# Substitutions in an antibody Fv against Luminal-binding protein 5

The target is Luminal-binding protein 5: MVKEAEEFAEEDKKVKDRIDARNQLETYVYNMKNTINDKDKLADKIESEEKENIDAALKEALEWLDDNQSAEKEDFDEKLKELEAVCNPIISKVYQRSGGAPGGGGEDSGGDDDDDSHDEL

The starting Fv, numbered sequentially along each chain, is: VH: EVQLVESGGGLVQPGGSLRLSCAASGFTFSSYNMTWVRQAPGKGLEWVSVIETSGNTNYADSVKGRFTISRHNSKNTLFLQMNSLRAEDTAVYYCARHSRVQGMKVWGQGTTVTVSS VL: DIQMTQSPSSLSASVGDRVTITCRASQSIGRFLNWYQQKPGKAPKLLIFAASSLATGAPSRFSGSGSGTDFTLTISSLQPEDFATYYCQQSYYKYPWTFGQGTKLEIK

Here is the predicted structure of the unmutated complex.
């Protein structure tokens, strides 16, 4: 009985962690789309090649999400790390070029706090 | 443990055909792009083909029209059908798990294809 | 197609040396540049991805830098197990993906 209850709780946590990882990836994608397409944010400051690179990465991630609804937490986490490795350096460069504070001055209200907690290496 | 194992290599005459297989284990195969890379004896690495999770495929110009990449997700298996083989196709063929940002993080041990009269 | 040119093609060095290998892309690839190590008879092994990120299990003496067209792999203090062939590879959004011709690092 206790062993069976512990197995159910572990399975419930795995399901929650998977859903949270998927939601985190989706949130990042849509927040980034909003940031680069909003004139009050970076739409008028991003260069065409920079925007093309971000757009390509976001499009690929959305297509991947549509095709991989049964992926595991680790797969969603890996995809998010890939997006961050492409998008974050570009966004930082745009903010620096625009005289703003990178990461703080132009970020939308989305949950991008994790970017501040990671090393830029 | 994450693992890729190639098979199906061998000796074949020019103009012949061969089908390579790659068995995957230890990860959600259907969630990753898969790729073939080859290396001719004493030469560098050459990207051959990719199949994305969407089913989209792409090929190096040197193999277009002759090679077909495919996958069977429920059997965790990647394939390369090689037709109209030429001497210059002689190489070790590696399968790899592909990511645009991380490149090829997981590689098989390779299988040898020799195209010779 | 994006051509990747490595320099030098071969290099002799001693244990403890600082080694630098360069890679140039024929057009901008952003940060989509990976480095691999290959020992004779073995599959390649990923060392660096996204130009500067250290792959899991790669020694910290390896580092990568660059973006756009010019990239560098550095080994800060060469170890005996580092004698191998090194390849750069672009994974830009347009296919085909391409490798540099390789740099063979030999014992001096």

All structures and effects described here are predictions, and none rests on a binding measurement.

## Heavy R100I with light Y92D/Y93E

The first mutant replaces heavy Arg100, which forms a salt bridge with target Glu60, along with light Tyr92, which grazes target Asn53, and light Tyr93, which rests on target Ala56. The modelled interaction gets weaker. No reliable binding geometry emerges, but removing a positive charge and adding carboxylates probably suits this acidic surface poorly.

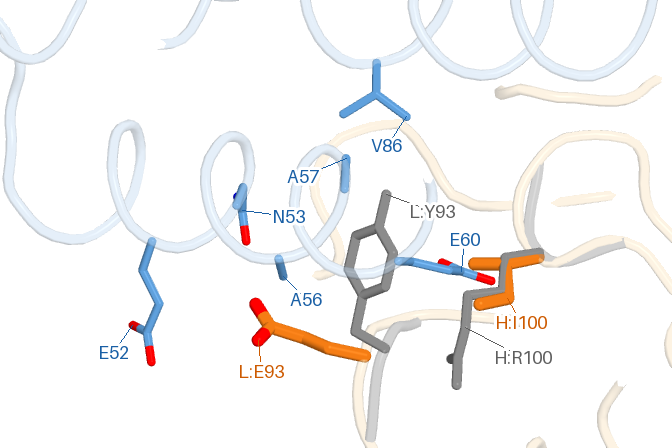
Light Y93E and heavy R100I overlaid on the starting pose near target Glu52, Ala56 and Glu60, with old side chains gray, new ones orange and target residues blue. Here and below, any dashes link polar atoms that lie close in one sampled model; the text follows the consensus of the predictions, so the two can differ.

## Heavy T28S/V101W with light F32L

Heavy Thr28 hydrogen-bonds to target Asp75, heavy Val101 lies against target Glu82 and Val86, and light Phe32 brushes the same valine. Substituting all three weakens the modelled interaction greatly. The new contacts are uncertain, although tryptophan may be too large for the space that heavy Val101 fills.

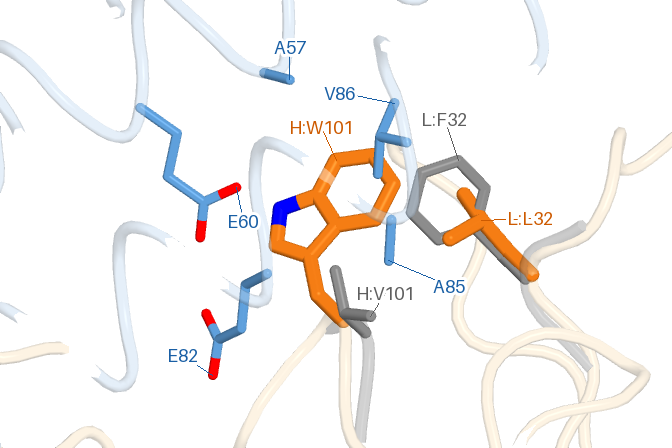
Heavy V101W and light F32L overlaid on the starting pose near target Glu82 and Val86.

## Heavy S31R with light R31K/F32M

This mutant alters heavy Ser31, which hydrogen-bonds to target Trp64 and Asn68, and light Arg31 and Phe32, beside target Pro89 and Val86 respectively. The result is a weaker modelled interaction. The complex cannot be placed with confidence; arginine may crowd the serine's site.

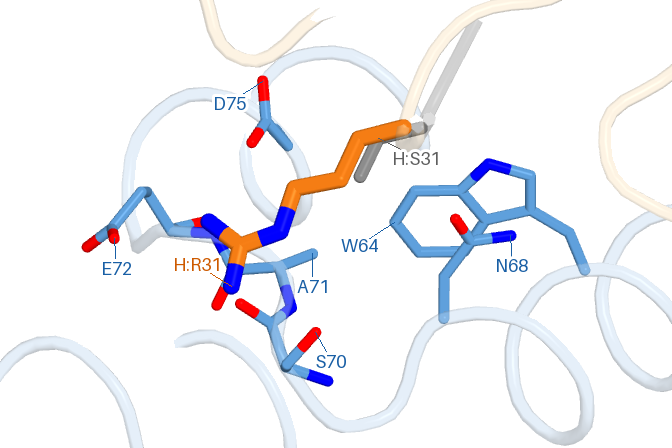
Heavy S31R overlaid on the starting pose near target Trp64 and Asn68.

## Heavy T53Q/K105N with light A50I

Heavy Thr53 lightly contacts target Asp67 and Asn68, heavy Lys105 just reaches target Glu78, and light Ala50 sits against target Ala85. With these replaced, the modelled interaction weakens. No dependable pose shows why, but the lost positive charge or the bulkier isoleucine could contribute.

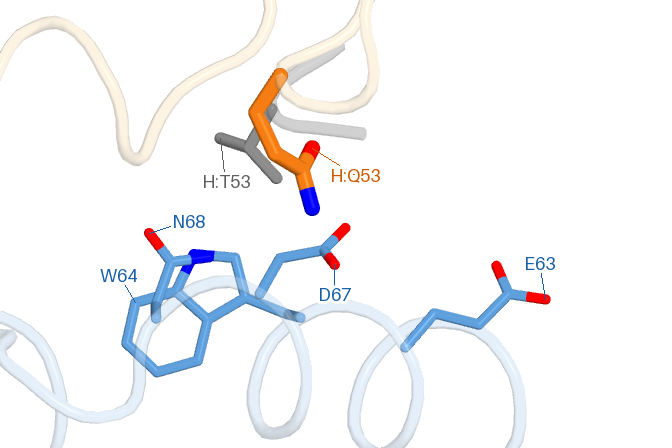
Heavy T53Q beside target Asp67 and Asn68.

## Heavy Y32R/S99I with light S53Q

Heavy Tyr32 and Ser99 hydrogen-bond to target Asp75 and Glu82 respectively, whereas light Ser53 has no consistent partner. The mutant's modelled interaction is much weaker, and its geometry is unresolved. Isoleucine cannot reproduce the serine hydroxyl's bond, which may account for part of the loss.

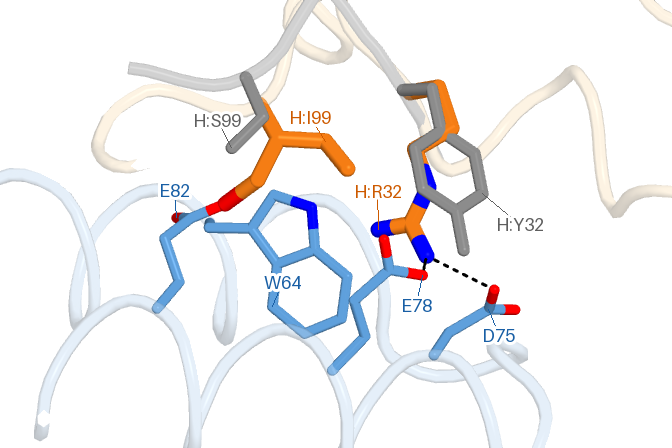
Heavy Y32R/S99I beside target Asp75, Glu78 and Glu82.

## Heavy S31D/Y32E with light Y93W

Acidic residues replace heavy Ser31 and Tyr32, partners of target Asn68 and Asp75, while tryptophan replaces light Tyr93 over target Ala56. The modelled interaction becomes far weaker. Repulsion around target Asp75 is a plausible cause, though no trustworthy pose supports it.

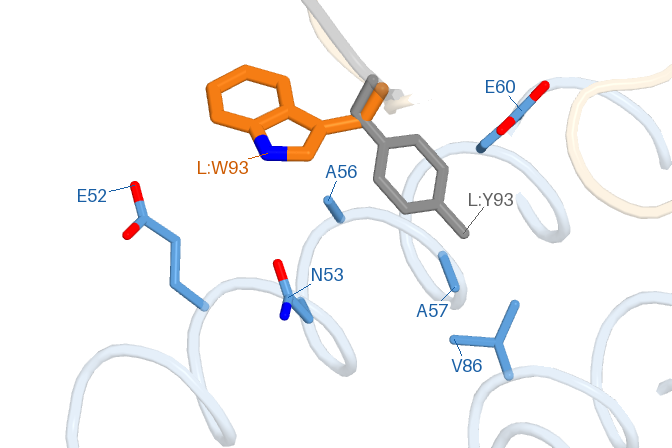
Light Y93W overlaid on the starting pose near target Glu52 and Ala56.

## Heavy N56D with light Y92D/Y93E

The light-chain tyrosines near target Asn53 and Ala56 again become acidic, now together with heavy Asn56, which makes no stable contact. A large weakening of the modelled interaction follows. The contacts are unresolved, but both mutants carrying this acidic pair lose ground, consistent with charge repulsion.

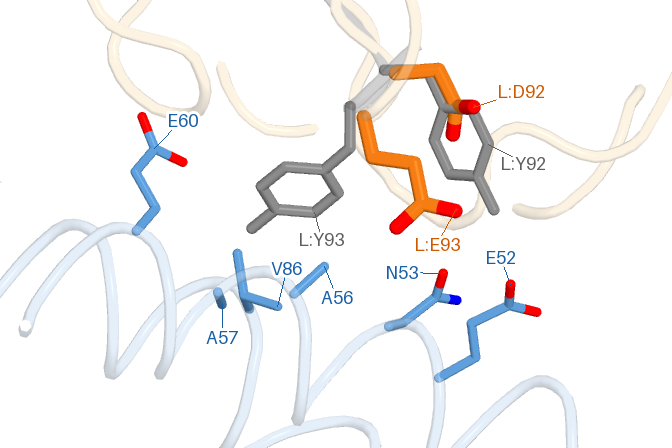
Light Y92D/Y93E overlaid on the starting pose near target Glu52, Asn53 and Glu60.

## Heavy S99P/Q102Y with light F32V

Heavy Ser99 and Gln102 hydrogen-bond to target Glu82 and Glu78 respectively, and light Phe32 skims target Val86. Changing them makes the modelled interaction weaker. The pose is uncertain; proline may both remove a hydrogen bond and distort CDR-H3.

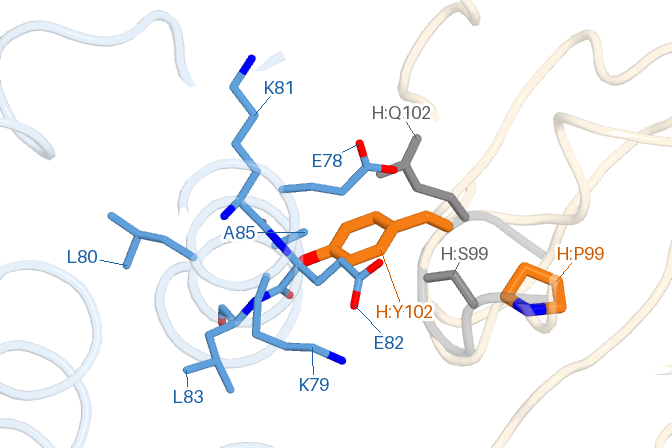
Heavy S99P/Q102Y overlaid on the starting pose near target Glu78, Lys81 and Glu82.

## Heavy S31A/H98T/Q102M

Heavy Ser31 has a backbone hydrogen bond with target Trp64 and also bonds to target Asn68. Heavy His98 lacks a steady partner, and heavy Gln102 bonds to target Glu78. Their replacement makes the modelled interaction much stronger, and this mutant becomes the best design so far.

Heavy Ala31 keeps the backbone bond, while heavy Met102 lies along target Glu78, Lys81 and Glu82. Methionine probably suits the nonpolar stems of these charged side chains, although its contribution cannot be separated from those of the other substitutions.

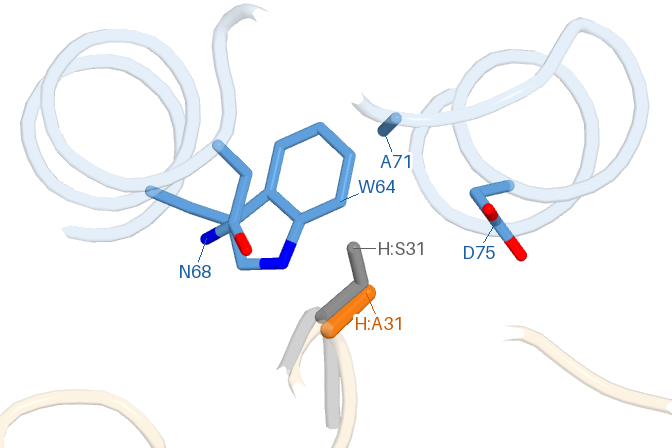
Heavy S31A beside target Trp64 and Asn68.

## Heavy Y32W/S99G with light G30N

On this new background, the substitutions remove heavy Tyr32 and Ser99, bonded to target Asp75 and Glu82, and light Gly30, which grazes target Glu49 and Asn53. The modelled interaction weakens sharply, leaving no reliable pose. Loss of the serine hydroxyl is again a possible cause, as is greater loop flexibility.

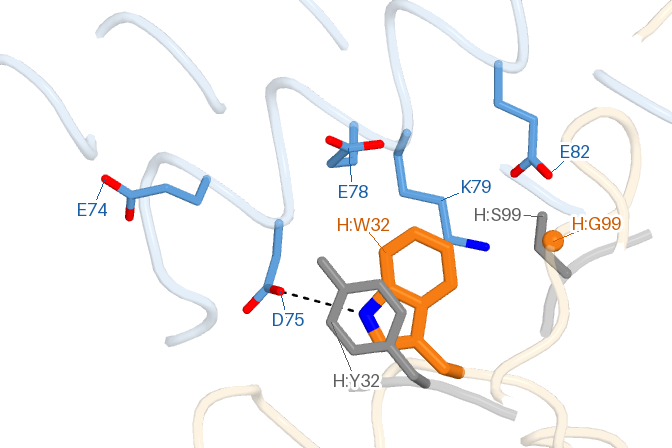
Heavy Y32W/S99G beside target Asp75 and Glu82.

## Heavy A31S/E52R with light Y93G

Heavy Ala31, at target Trp64, reverts to serine; heavy Glu52, without a stable contact, becomes arginine; and light Tyr93 loses the ring that covers target Ala56. The modelled interaction is far weaker than in the best design so far. With the geometry unresolved, contacts offer no explanation.

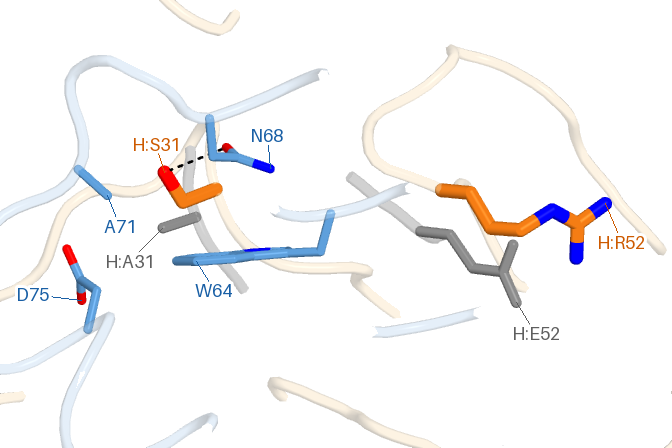
Heavy A31S/E52R with target Trp64, Asn68 and Asp75.

## Heavy Y32N/S54N with light I29V

Heavy Tyr32 both bonds to and leans on target Asp75, heavy Ser54 brushes target Asp67, and light Ile29 has no regular contact. Here the modelled interaction gets stronger, and all three substitutions are carried forward.

The new asparagines touch the target only marginally, and heavy Met102 loses its packing with target Glu78 and Lys81. However, heavy Lys105 now meets target Glu78 and forms a salt bridge with target Glu82, while light Arg31 reaches target Ile90. The gain may therefore come from a resettling of the interface.

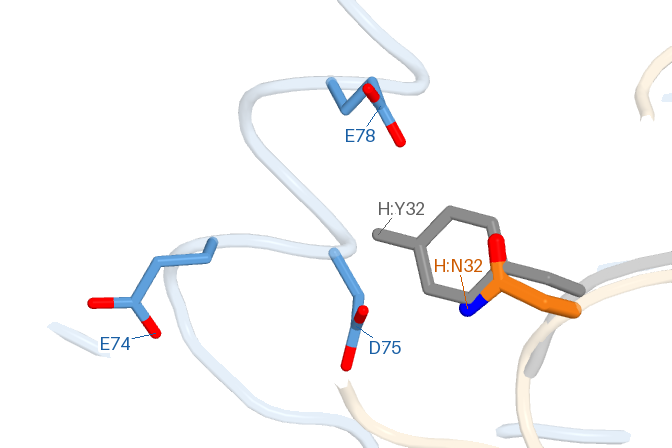
Heavy Y32N beside target Asp75 and Glu78.

## Heavy A31F/M102S with light Y93H

Heavy Ala31 bonds to target Trp64, heavy Met102 rests on target Glu82, and light Tyr93 contacts target Ala56 and now hydrogen-bonds to target Glu52. Replacing them gives a much weaker modelled interaction.

Heavy Phe31 packs broadly around target Trp64 and Ala71, and heavy Ser102 bonds to target Glu82. Yet light His93 lacks the bond to target Glu52, heavy Thr28 loses its hydrogen bond, and heavy Arg100 loses its salt bridge. The added bulk may push neighbouring polar contacts apart.

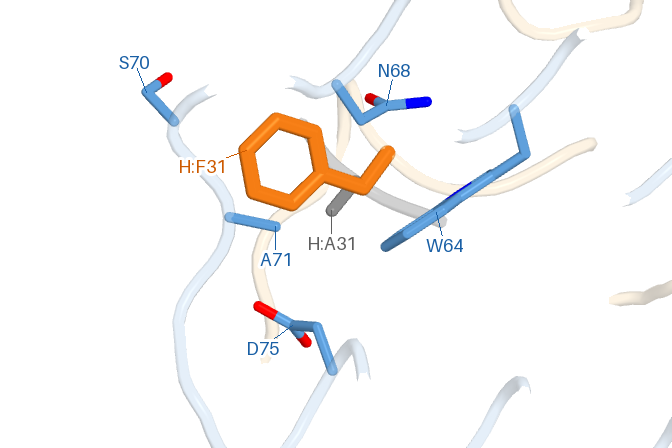
Heavy A31F beside target Trp64, Asn68, Ser70 and Ala71.

## Light Y93G/P96I/W97F

Of these CDR-L3 residues, only light Tyr93 steadily engages the target, at Glu52 and Ala56. The modelled interaction strengthens, making this the best design so far.

None of the new residues makes a consistent contact, and heavy Arg100 loses its salt bridge. Instead, light Arg31 gains a backbone hydrogen bond with target Asn53, light Phe32 settles against that asparagine, and heavy Met102 regains target Glu78. A reshaped loop may let its neighbours approach more closely. Light Y93G also appears in an earlier, much weaker mutant, so glycine alone cannot be credited.

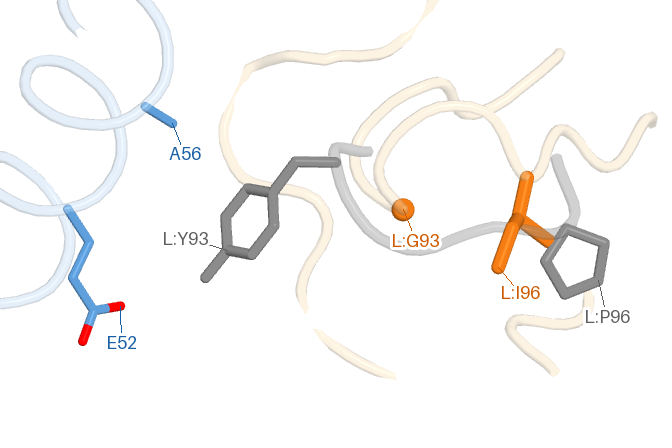
Light Y93G/P96I near target Glu52 and Ala56.

## Heavy T53I with light F49H/T56I

Heavy Thr53 now hydrogen-bonds to target Asn68, light Thr56 bonds to target Lys81, and the framework residue light Phe49 covers target Lys81 and Ala85. The substitutions weaken the modelled interaction considerably. No pose is dependable, but isoleucine lacks threonine's hydroxyl, and histidine offers less nonpolar surface than phenylalanine, either of which could matter.

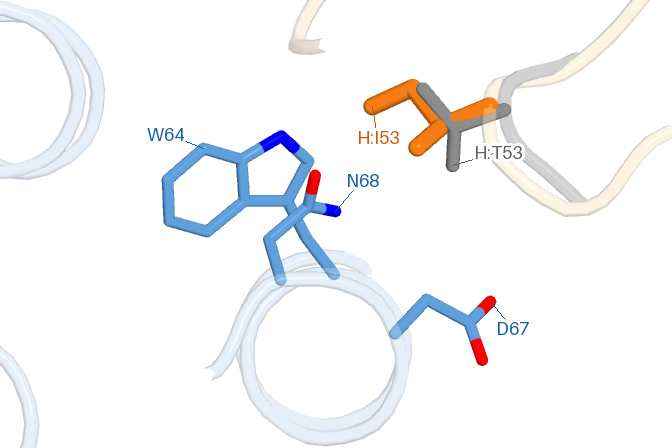
Heavy T53I beside target Trp64, Asp67 and Asn68.

## Heavy T28R/R100N with light Y92R

Before substitution, heavy Thr28 bonds to target Asp75, heavy Arg100 lies against target Glu60, and light Tyr92 skims target Glu52. The modelled interaction comes out far weaker.

Salt bridges do form, from heavy Arg28 to target Glu72 and Asp75 and from light Arg92 to target Glu52, and heavy Asn100 still meets target Glu60. However, light Arg31 and Tyr95 lose their hydrogen bonds to target Asn53 and Glu60, and heavy Met102 leaves target Glu78. The new charge pairs apparently fail to compensate for a poorer overall fit.

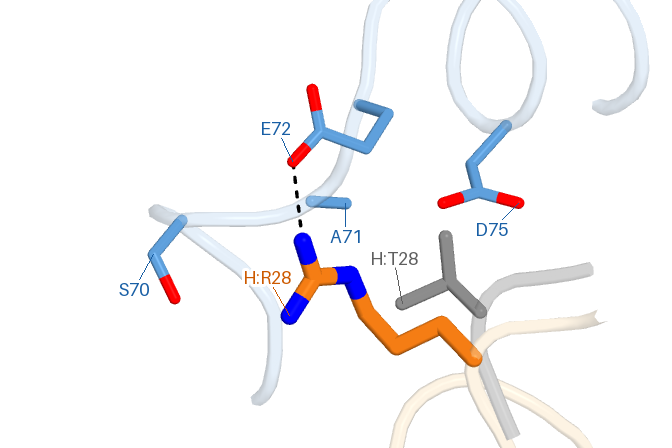
Heavy T28R beside target Ala71, Glu72 and Asp75.

## Heavy S99T/R100S with light R31Y

This mutant changes heavy Ser99, bonded to target Glu82, heavy Arg100, against target Glu60, and light Arg31, which spans target Asn53, Pro89 and Ile90. The modelled interaction gets much weaker.

Heavy Thr99 touches target Glu82 without the hydrogen bond, and heavy Ser100 bonds to target Glu60. Light Tyr31 bonds to target Lys93 but gives up the backbone bond and the proline contact. Heavy Val101, heavy Met102 and light Phe49 also lose packing, suggesting a looser hold on the helix around target Glu82.

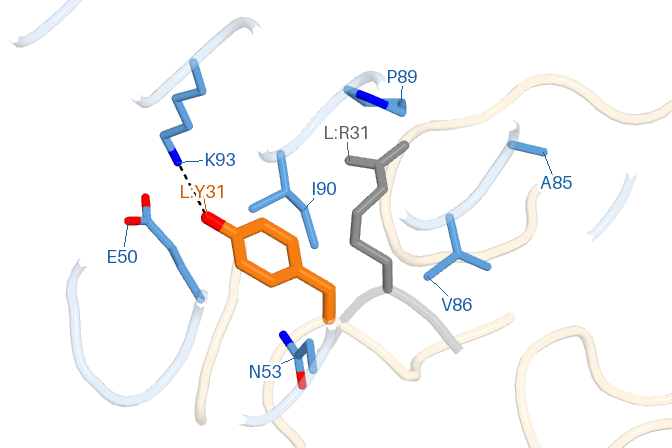
Light R31Y beside target Asn53, Ile90 and Lys93.

## The resulting design and what the target favors

The best design overall combines heavy S31A/Y32N/S54N/H98T/Q102M with light I29V/Y93G/P96I/W97F. Its interface is confidently predicted, and its modelled interaction is far stronger than that of the starting Fv.

Its sequence is: VH: EVQLVESGGGLVQPGGSLRLSCAASGFTFSANNMTWVRQAPGKGLEWVSVIETNGNTNYADSVKGRFTISRHNSKNTLFLQMNSLRAEDTAVYYCARTSRVMGMKVWGQGTTVTVSS VL: DIQMTQSPSSLSASVGDRVTITCRASQSVGRFLNWYQQKPGKAPKLLIFAASSLATGAPSRFSGSGSGTDFTLTISSLQPEDFATYYCQQSYGKYIFTFGQGTKLEIK

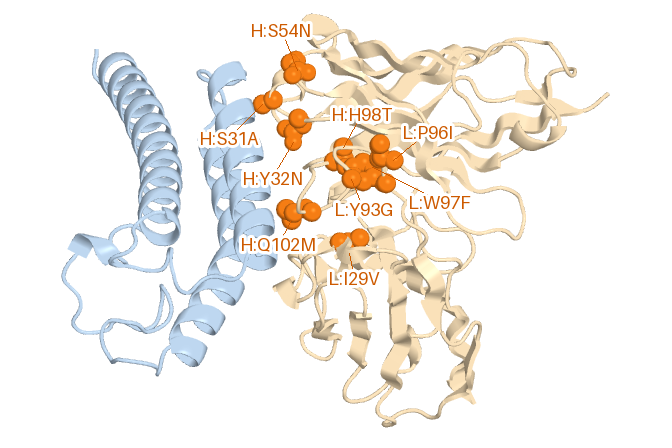
The final complex, with the target pale blue, the binder pale orange and side chains that differ from the start as orange spheres.

The predictions favor a binder that meets the target helix from Glu78 to Val86 with both charge and nonpolar packing. Positive heavy Arg97 and Lys105 pair with its glutamates, and the small hydroxyl side chain of heavy Ser99 bonds to target Glu82. Compact heavy Val101 and light Ala50, flexible heavy Met102 and aromatic light Phe49 supply the packing.

Around this core, the models favor a small residue at heavy position 31 and hydrogen-bonding threonines at heavy 28, heavy 53 and light 56. Long, basic light Arg31 and aromatic light Phe32 link target Asn53 to the nonpolar patch of target Val86, Pro89 and Ile90. Heavy Arg100 and light Tyr95 engage target Glu60, and light Lys94 pairs with target Glu63. The tyrosines at heavy 32 and light 93 are dispensable in suitable combinations.

The predictions disfavor added acidic residues, bulk at heavy 31 or 101, replacement of heavy Ser99, heavy Arg100 or light Arg31, and new salt bridges gained at the expense of existing contacts. Because every mutant combines several substitutions, these preferences for individual positions remain inferences.